Designing a minibinder for a WXG100 protein

The starting design is a 94-residue minibinder whose two helices lie along the helices of its target, a WXG100 family type VII secretion target from Sanguibacter. All structures and binding outcomes here are computed predictions, and none has been tested in an assay.

Target: MTIPLDVATLRARLSLIDTDLADADAALASASTADWVSTSADLFRGELSESQRCITTIGVSVDSVRSALDRVV

Starting design: QKDLAEELKALLVAIKVEKEPIGLATAVALEIIEEEPEEAEDDEDDDVEYIRQLIEFIRMFLKLIDRAIDRLEEVIEELIEVIEEDEDEEEEED

In silico complex, binder last:
Amino acid sequence: MTIPLDVATLRARLSLIDTDLADADAALASASTADWVSTSADLFRGELSESQRCITTIGVSVDSVRSALDRVV
Amino acid sequence: QKDLAEELKALLVAIKVEKEPIGLATAVALEIIEEEPEEAEDDEDDDVEYIRQLIEFIRMFLKLIDRAIDRLEEVIEELIEVIEEDEDEEEEED
């Protein structure tokens, strides 16, 4: 009984990654809801928006890995 | 399964490429906050605390996303390793 790959464990690890991404997104959202108006605030929010797009890309990658895991079965 | 290993390797590269834009964007955001101390200087400690909260949220984001990326890379590498063990037998049939 030598099973080198545990699909259930890897699925759980992917779910933990999704949780970390959700928490990261919430942290960015909290920083973005700052109610101050200035040119600096606009630049600041622009940089946070770029980080938000990167989170989305990583989330899509998690979904792709999850699909790949289902295909290995 | 050969195509799957190549897909996973491409994902690994794409994920690694995202680390640089995240680091750059957050570094610029922190510089913007830290180079604008005039409001904290003028009036109140509340403005200083507000800016510190923003910095804390950004640092929390960096810690969480860095960990998520590292863990995702580990999962991808383990899958590639399993697939390549199967491929060793197929490569000898050419």
């Amino acid at each position: 009984m030598t099973i080198p790959l545990d699909v259930a464990t890897l699925r759980a690890r992917l779910s933990l990654i999704d949780t970390d991404l959700a928490d990261a997104d919430a942290a960015l959202a909290s920083a973005s809801t700052a109610d101050w108006v200035s040119t600096s605030a606009d630049l600041f929010r622009g940089e946070l928006s770029e980080s938000q797009r990167c989170i989305t890309t990583i989330g899509v990658s998690v979904d792709s890995v999850r699909s790949a895991l289902d295909r290995v079965v | 399964q050969k195509d799957l290993a190549e897909e996973l390797k491409a994902l690994l590269v794409a994920i690694k490429v995202e680390k640089e834009p995240i680091g750059l964007a957050t570094a610029v955001a922190l510089e913007i906050i830290e180079e604008e101390p005039e409001e904290a200087e003028d009036d109140e400690d509340d403005d200083v605390e507000y800016i510190r909260q923003l910095i804390e949220f950004i640092r929390m984001f960096l810690k969480l996303i860095d960990r998520a990326i590292d863990r995702l890379e580990e999962v991808i590498e383990e899958l590639i390793e399993v697939i390549e063990e199967d491929e060793d037998e197929e490569e000898e049939e050419d």

The binder's first helix follows the target from S40 to R71. Its second runs back from target W36 toward L5, covering a largely nonpolar strip and forming salt bridges with target D20 and R13. Every mutation is made in the binder, on the best design so far, called the baseline.

Problem. Trial 1 makes E36R and F61L. Loop residue E36 grazes target S40, while F61 sits among target A24, L28, S51 and I55. What happens to predicted binding?

Solution. It becomes much weaker, and the baseline stands. R36 rests on target W36, while L61 keeps target A24 and L28 but loses S51 and I55. Binder L54, F57 and I58 also shed contacts. Looser central packing may be responsible, though either mutation could contribute.

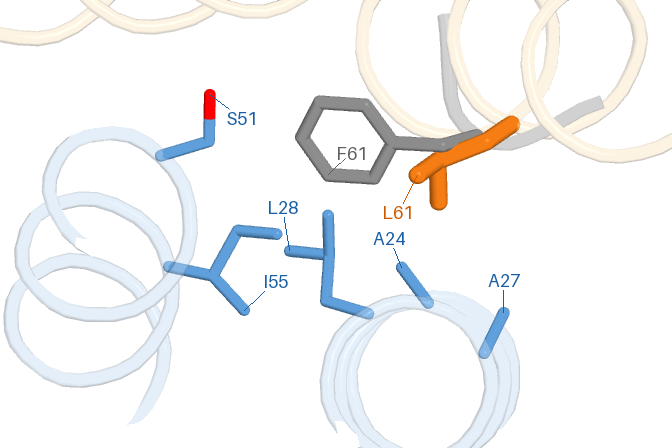
F61L near target A24, L28, S51 and I55, with the old side chain gray, the new one orange and target residues blue. In every panel, a dashed line is a polar contact in that particular model; some don't hold up in repeat predictions, and the text doesn't count them.

Problem. Trial 2 combines L64M, I69V and L79Y. L64 lies against target D23 and A24, I69 against target I58, and L79 against target L5 and L69. How does the design fare?

Solution. The trio is expected to hurt badly and is dropped. The binder cannot be placed reliably, so there are no new contacts to read. A bulky, polar-tipped tyrosine may fit poorly between the target's leucines, but that is conjecture.

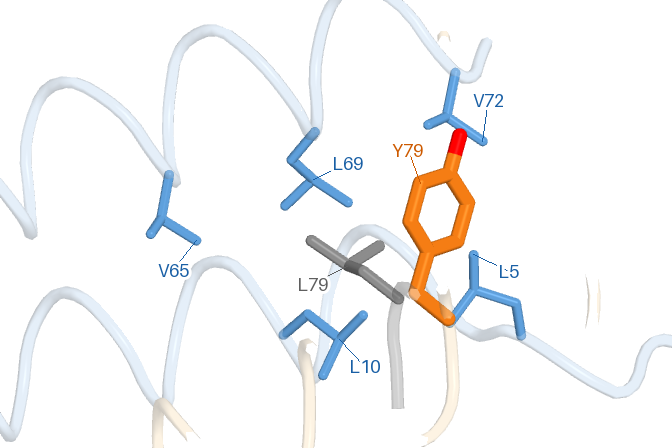
L79Y, overlaid on the earlier design's pose, near target L5, L10 and L69.

Problem. Trial 3 brings E18L, E36D and V75A. E18 lies along target C54 and T57, E36 skims target S40, and V75 meets target L10 and R13. What would you expect?

Solution. Predicted binding is far weaker, again without a dependable placement, so the starting design remains. Alanine could leave a gap beside target L10, although the three mutations cannot be judged separately.

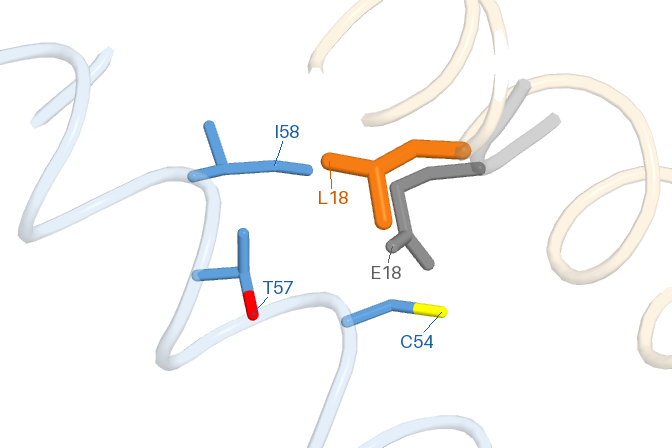
E18L beside target C54, T57 and I58.

Problem. Trial 4 tries A25S, I51L and L64F. A25 touches target E47, I51 has no lasting target contact, and L64 covers target D23 and A24. Which way does the prediction move?

Solution. Predicted binding is stronger, and all three mutations enter the baseline. S25 keeps target E47, reaches E50 and hydrogen bonds to S51. F64 covers the same residues as the leucine did, and L51 stays clear of the target. The added hydroxyl and the broad ring over a small alanine are both plausible contributors, despite a few contacts lost elsewhere.

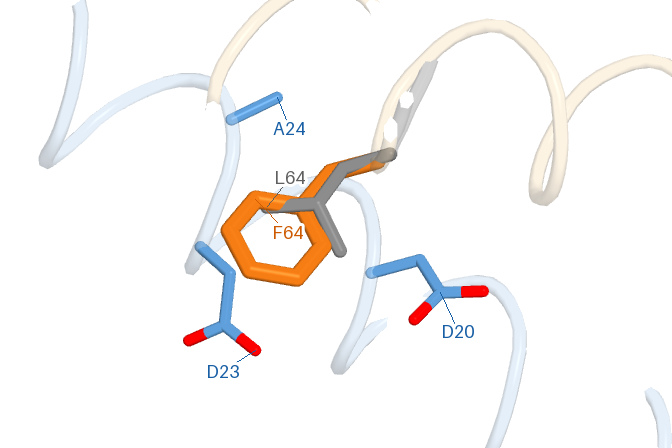
L64F with target D20, D23 and A24.

Problem. Trial 5 makes E7D, S25P and L72A. E7 forms a salt bridge with target R71, S25 hydrogen bonds to target S51, and L72 nestles against target I17 and V62. What follows?

Solution. These mutations are expected to hurt greatly, and none is kept. The shorter D7 loses the salt bridge, P25 loses the hydrogen bond, and A72 only brushes target I17. Proline may also strain the first helix. Any of these could account for the decline.

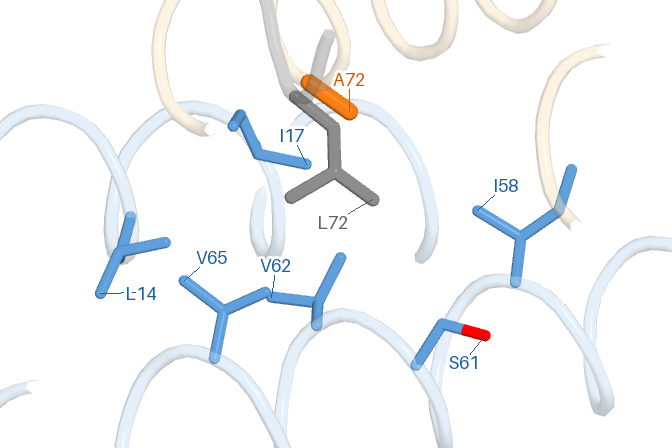
L72A among target L14, I17, V62 and V65.

Problem. Trial 6 pairs E18N with Y50L. In this baseline, E18 has a salt bridge to target R53 and touches C54, T57 and I58, while Y50 leans on target A34 and W36. Does the prediction shift?

Solution. Predicted binding is about the same, so the baseline holds. N18 retains only target C54 and I58. L50 keeps target W36, which binder I33 and L51 now also reach. The salt bridge may matter little, or the extra packing may offset its loss.

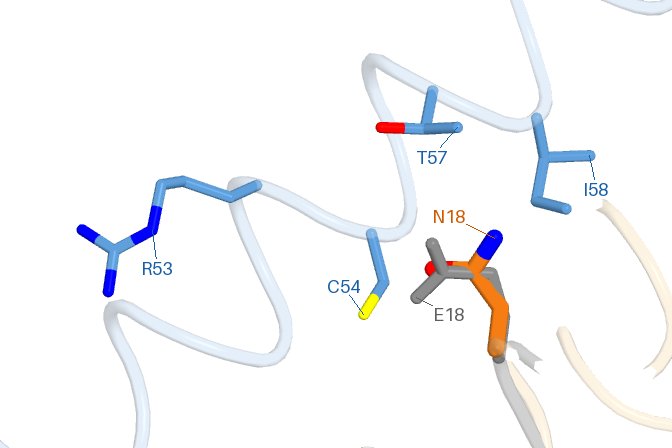
E18N near target R53, C54, T57 and I58.

Problem. Trial 7 tests F57Y and E78Q. F57 covers target S30 and A31, and E78 pairs with the charge of target R13. What is the effect?

Solution. Little changes in predicted binding, and neither mutation is retained. Y57 keeps the same partners. Neutral Q78 merely grazes target L10 and R13, and binder E74 loses its own bridge to R13. These charge pairs therefore seem to contribute little.

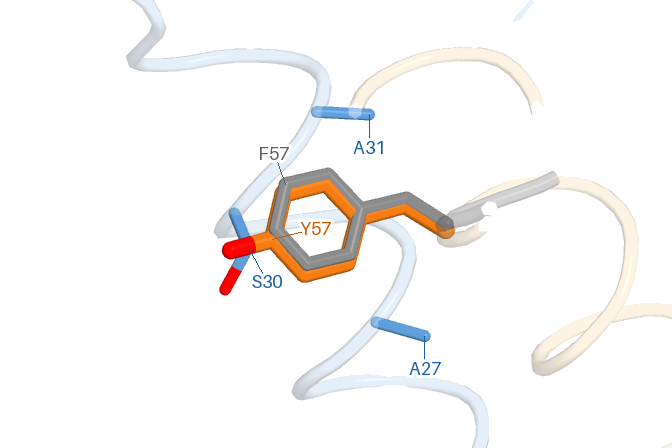
F57Y over target A27, S30 and A31.

Problem. Trial 8 combines L11I with Y50L. L11 rests on target S61 and S64, and Y50 on target A34 and W36. How does this pair compare with the baseline?

Solution. The pair is expected to help and is carried forward. I11 adds target V65 to its contacts, while L50 holds target W36 and binder I33 joins it there. Since Y50L brought no gain alongside E18N, the branched isoleucine reaching a nonpolar valine is an attractive explanation. However, E18N could have masked a benefit from L50.

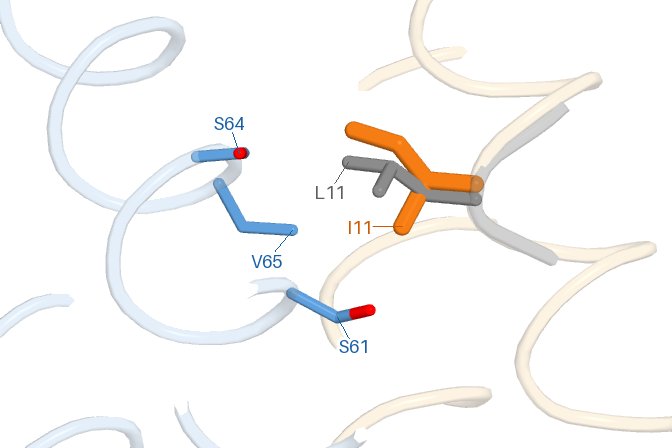
L11I against target S61, S64 and V65.

Problem. Trial 9 makes V28R, F57L and F61S. V28 touches target E47, F57 touches target S30 and A31, and F61 spans target A24, L28, S51 and I55. What do you predict?

Solution. Predicted binding stays roughly level, leaving the baseline in place. R28 forms a salt bridge with target E47, and L57 adds target A27. S61 keeps target A24 and L28 and hydrogen bonds to the A24 backbone, while binder I65 takes up target I55. These gains may compensate for the missing ring, which appears not to be indispensable.

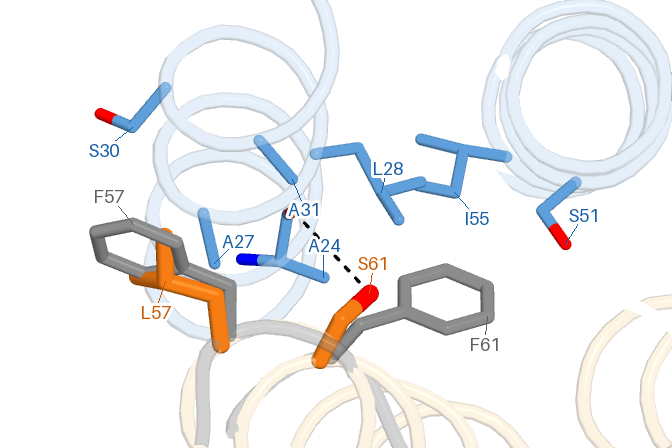
F61S and F57L near target A24, A27, L28, S30 and A31.

Problem. Trial 10 introduces I15Y and R67Q. I15 sits against target I58 and S61, and R67 makes a salt bridge with target D20. How does the interface respond?

Solution. Much weaker binding is predicted, and both mutations are discarded. Y15 keeps only target I58, which binder E18 and I69 lose and I65 gains. Q67 hydrogen bonds to target D20 but offers no charge. Crowding by the tyrosine, loss of the charge pair, or both could be the cause.

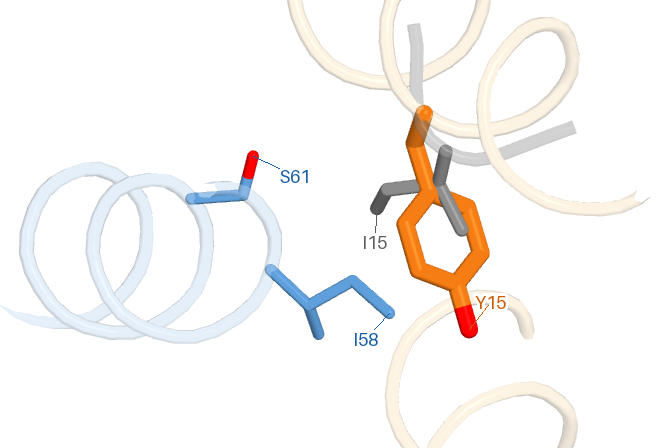
I15Y beside target I58 and S61.

Problem. Trial 11 makes V28I, I69V and L79V. V28 meets target E47, I69 meets target I58, and L79 meets target L5 and L69. Does predicted binding change?

Solution. It hardly moves, and the baseline is unchanged. I28 stays on target E47, and V79 keeps only target L69. V69 nearly lets go of target I58, but binder I65 steps in. Modest nonpolar swaps seem tolerated here, which shifts suspicion in trial 2 toward L79Y or L64M.

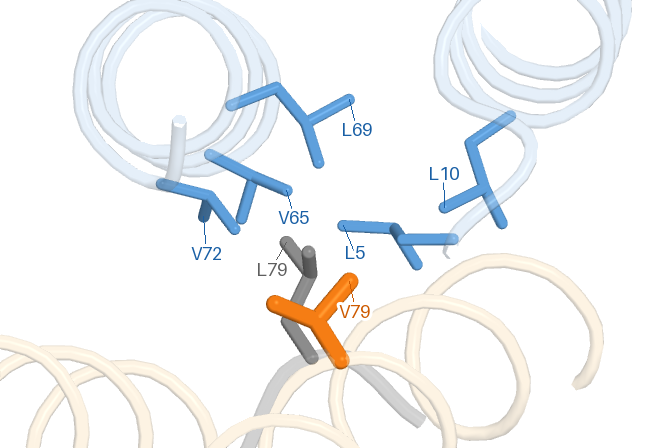
L79V near target L5, L10 and L69.

Problem. Trial 12 makes E85V and E89I near the end of the second helix, where neither glutamate has a steady partner on the target. What comes of it?

Solution. The expected effect is negligible, and the pair is set aside. V85 brushes target M1 and I3, and I89 brushes target T2. Such glancing contacts with the end of a chain probably bury too little surface to matter.

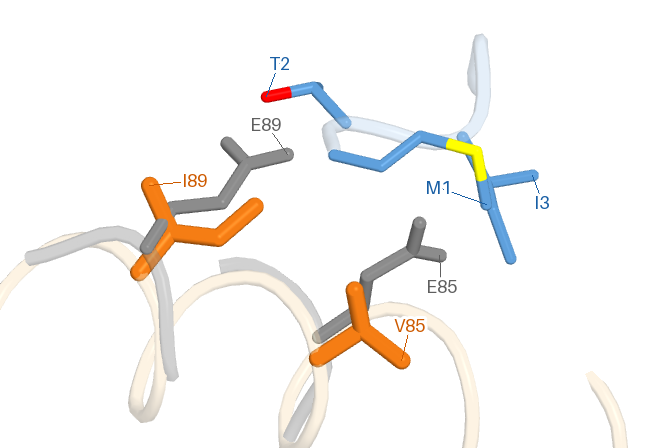
E85V and E89I beside target M1, T2 and I3.

Problem. Trial 13 combines E7Q, R71D and L79R. E7 bridges to target R71. The binder's own R71 lies on target I17 and bridges to D20, while L79 contacts target L5 and L69. What is the result?

Solution. Predicted binding is drastically weaker, with no trustworthy placement, and the mutations are rejected. Each has a plausible cost: Q7 removes a charge pair, D71 would face the like charge of target D20, and R79 would put a charge among leucines. Their shares are unknown.

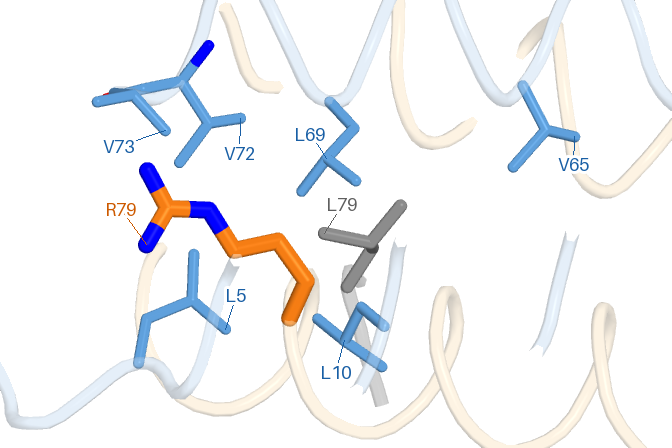
L79R, overlaid on the earlier design's pose, near target L5, L10, L69 and V72.

Problem. Trial 14 pairs F61L with L72F. F61 contacts target A24, L28, S51 and I55, and L72 now contacts target I17, S61, V62 and V65. How does this exchange fare?

Solution. It is expected to hurt severely, so the baseline stays. L61 again loses target S51 and I55. F72 adds target L14 and I58, yet binder I11 and I15 lose target S61, suggesting that the ring displaces the first helix. F61L is also suspect after trial 1, although serine's tolerance at that position means lost bulk alone cannot explain the result.

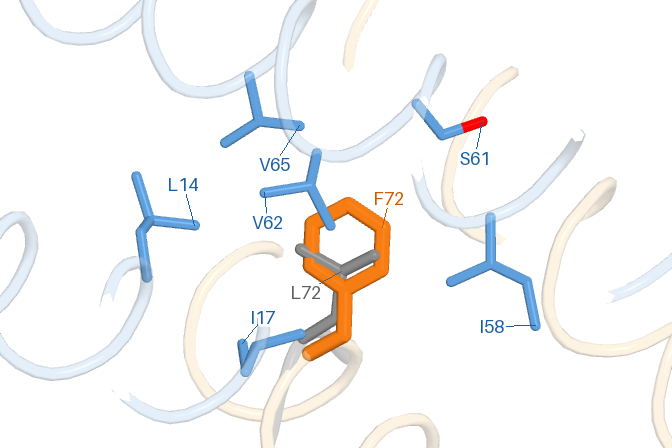
L72F among target L14, I17, I58, S61, V62 and V65.

Problem. Trial 15 makes P21K, D47M and F57L. P21 touches target E50, D47 has no persistent target contact, and F57 lies over target S30 and A31. Where does this leave the design?

Solution. Stronger binding is predicted, and all three mutations join the baseline. K21 rests on target C54, M47 reaches target W36, and L57 keeps the ring's partners. Methionine's flexible, nonpolar chain suits a tryptophan surface, and removing proline may steady the first helix. Neither idea is tested alone.

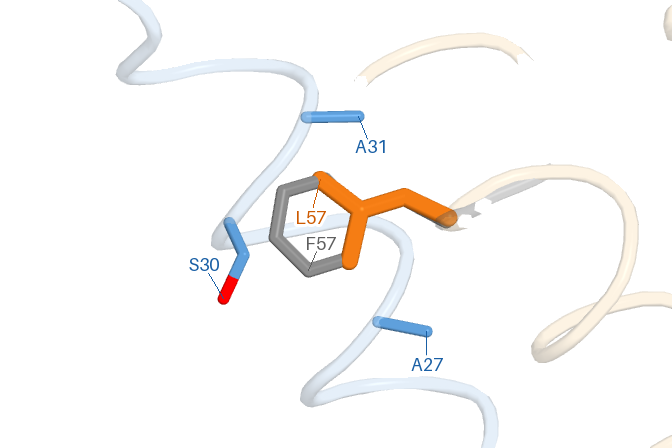
F57L over target A27, S30 and A31.

Problem. Trial 16 tries E18N, K19H and D86I. E18 runs along target C54, T57 and I58, whereas K19 and D86 have no regular target partners. What happens?

Solution. Predicted binding is essentially unchanged, and nothing is carried forward. N18 keeps the same partners, while H19 and I86 remain off the interface. As in trial 6, position 18 does not seem to need a charge.

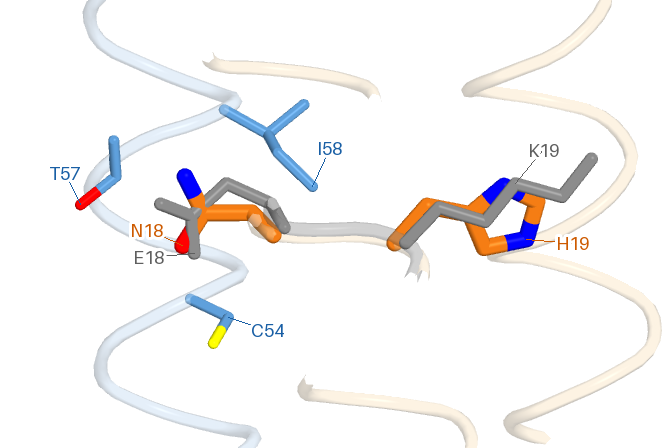
E18N and K19H, with target C54, T57 and I58.

Problem. Trial 17 makes V28R, E31D and I65V. V28 touches target E47, E31 has no stable target contact, and I65 lies against target A24 and I58. What should we expect?

Solution. Predicted binding is much as before, so the baseline remains. R28 again bridges to target E47, D31 stays unengaged, and V65 trades its contacts for target I55. An exposed salt bridge may add little because water already satisfies both charges.

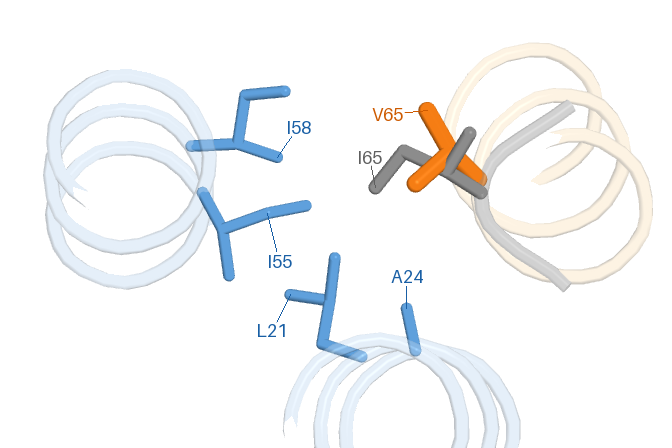
I65V among target L21, A24, I55 and I58.

The best design overall comes from trial 15 and carries L11I, P21K, A25S, D47M, Y50L, I51L, F57L and L64F. Its interface is confidently modelled, and its predicted binding is far stronger than the starting design's.

Final design: QKDLAEELKAILVAIKVEKEKIGLSTAVALEIIEEEPEEAEDDEDDMVELLRQLIELIRMFLKFIDRAIDRLEEVIEELIEVIEEDEDEEEEED

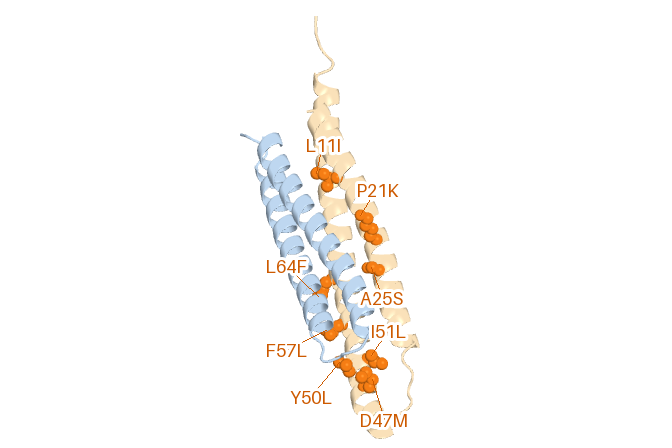
The whole final complex, with the target pale blue, the binder pale orange and side chains that differ from the start as orange spheres.

The predictions favor a long strip of closely fitted nonpolar side chains. Binder I33, M47, L50, L51 and L54 gather around target W36, while A29, I32 and I58 cover target F44. Binder F61 and F64 lie over target A24 and its neighbors, though serine at 61 is tolerated in one combination. Medium aliphatic residues suit binder positions 11, 15, 72 and 75, facing target L10, I17, S61, V62 and V65.

Among polar contacts, the predictions favor keeping binder S25 at target S51, E7 opposite target R71, and R67 and R71 opposite target D20. Salt bridges to target R13, E47 and R53 appear less important, as does packing near the target's N-terminus.

Since mutations always come in groups, the cautions are provisional. The predictions argue against aromatic rings at binder positions 15, 72 and 79, a charge at 79, alanine at 72 or 75, leucine at 61, proline at 25, and an acid facing target D20.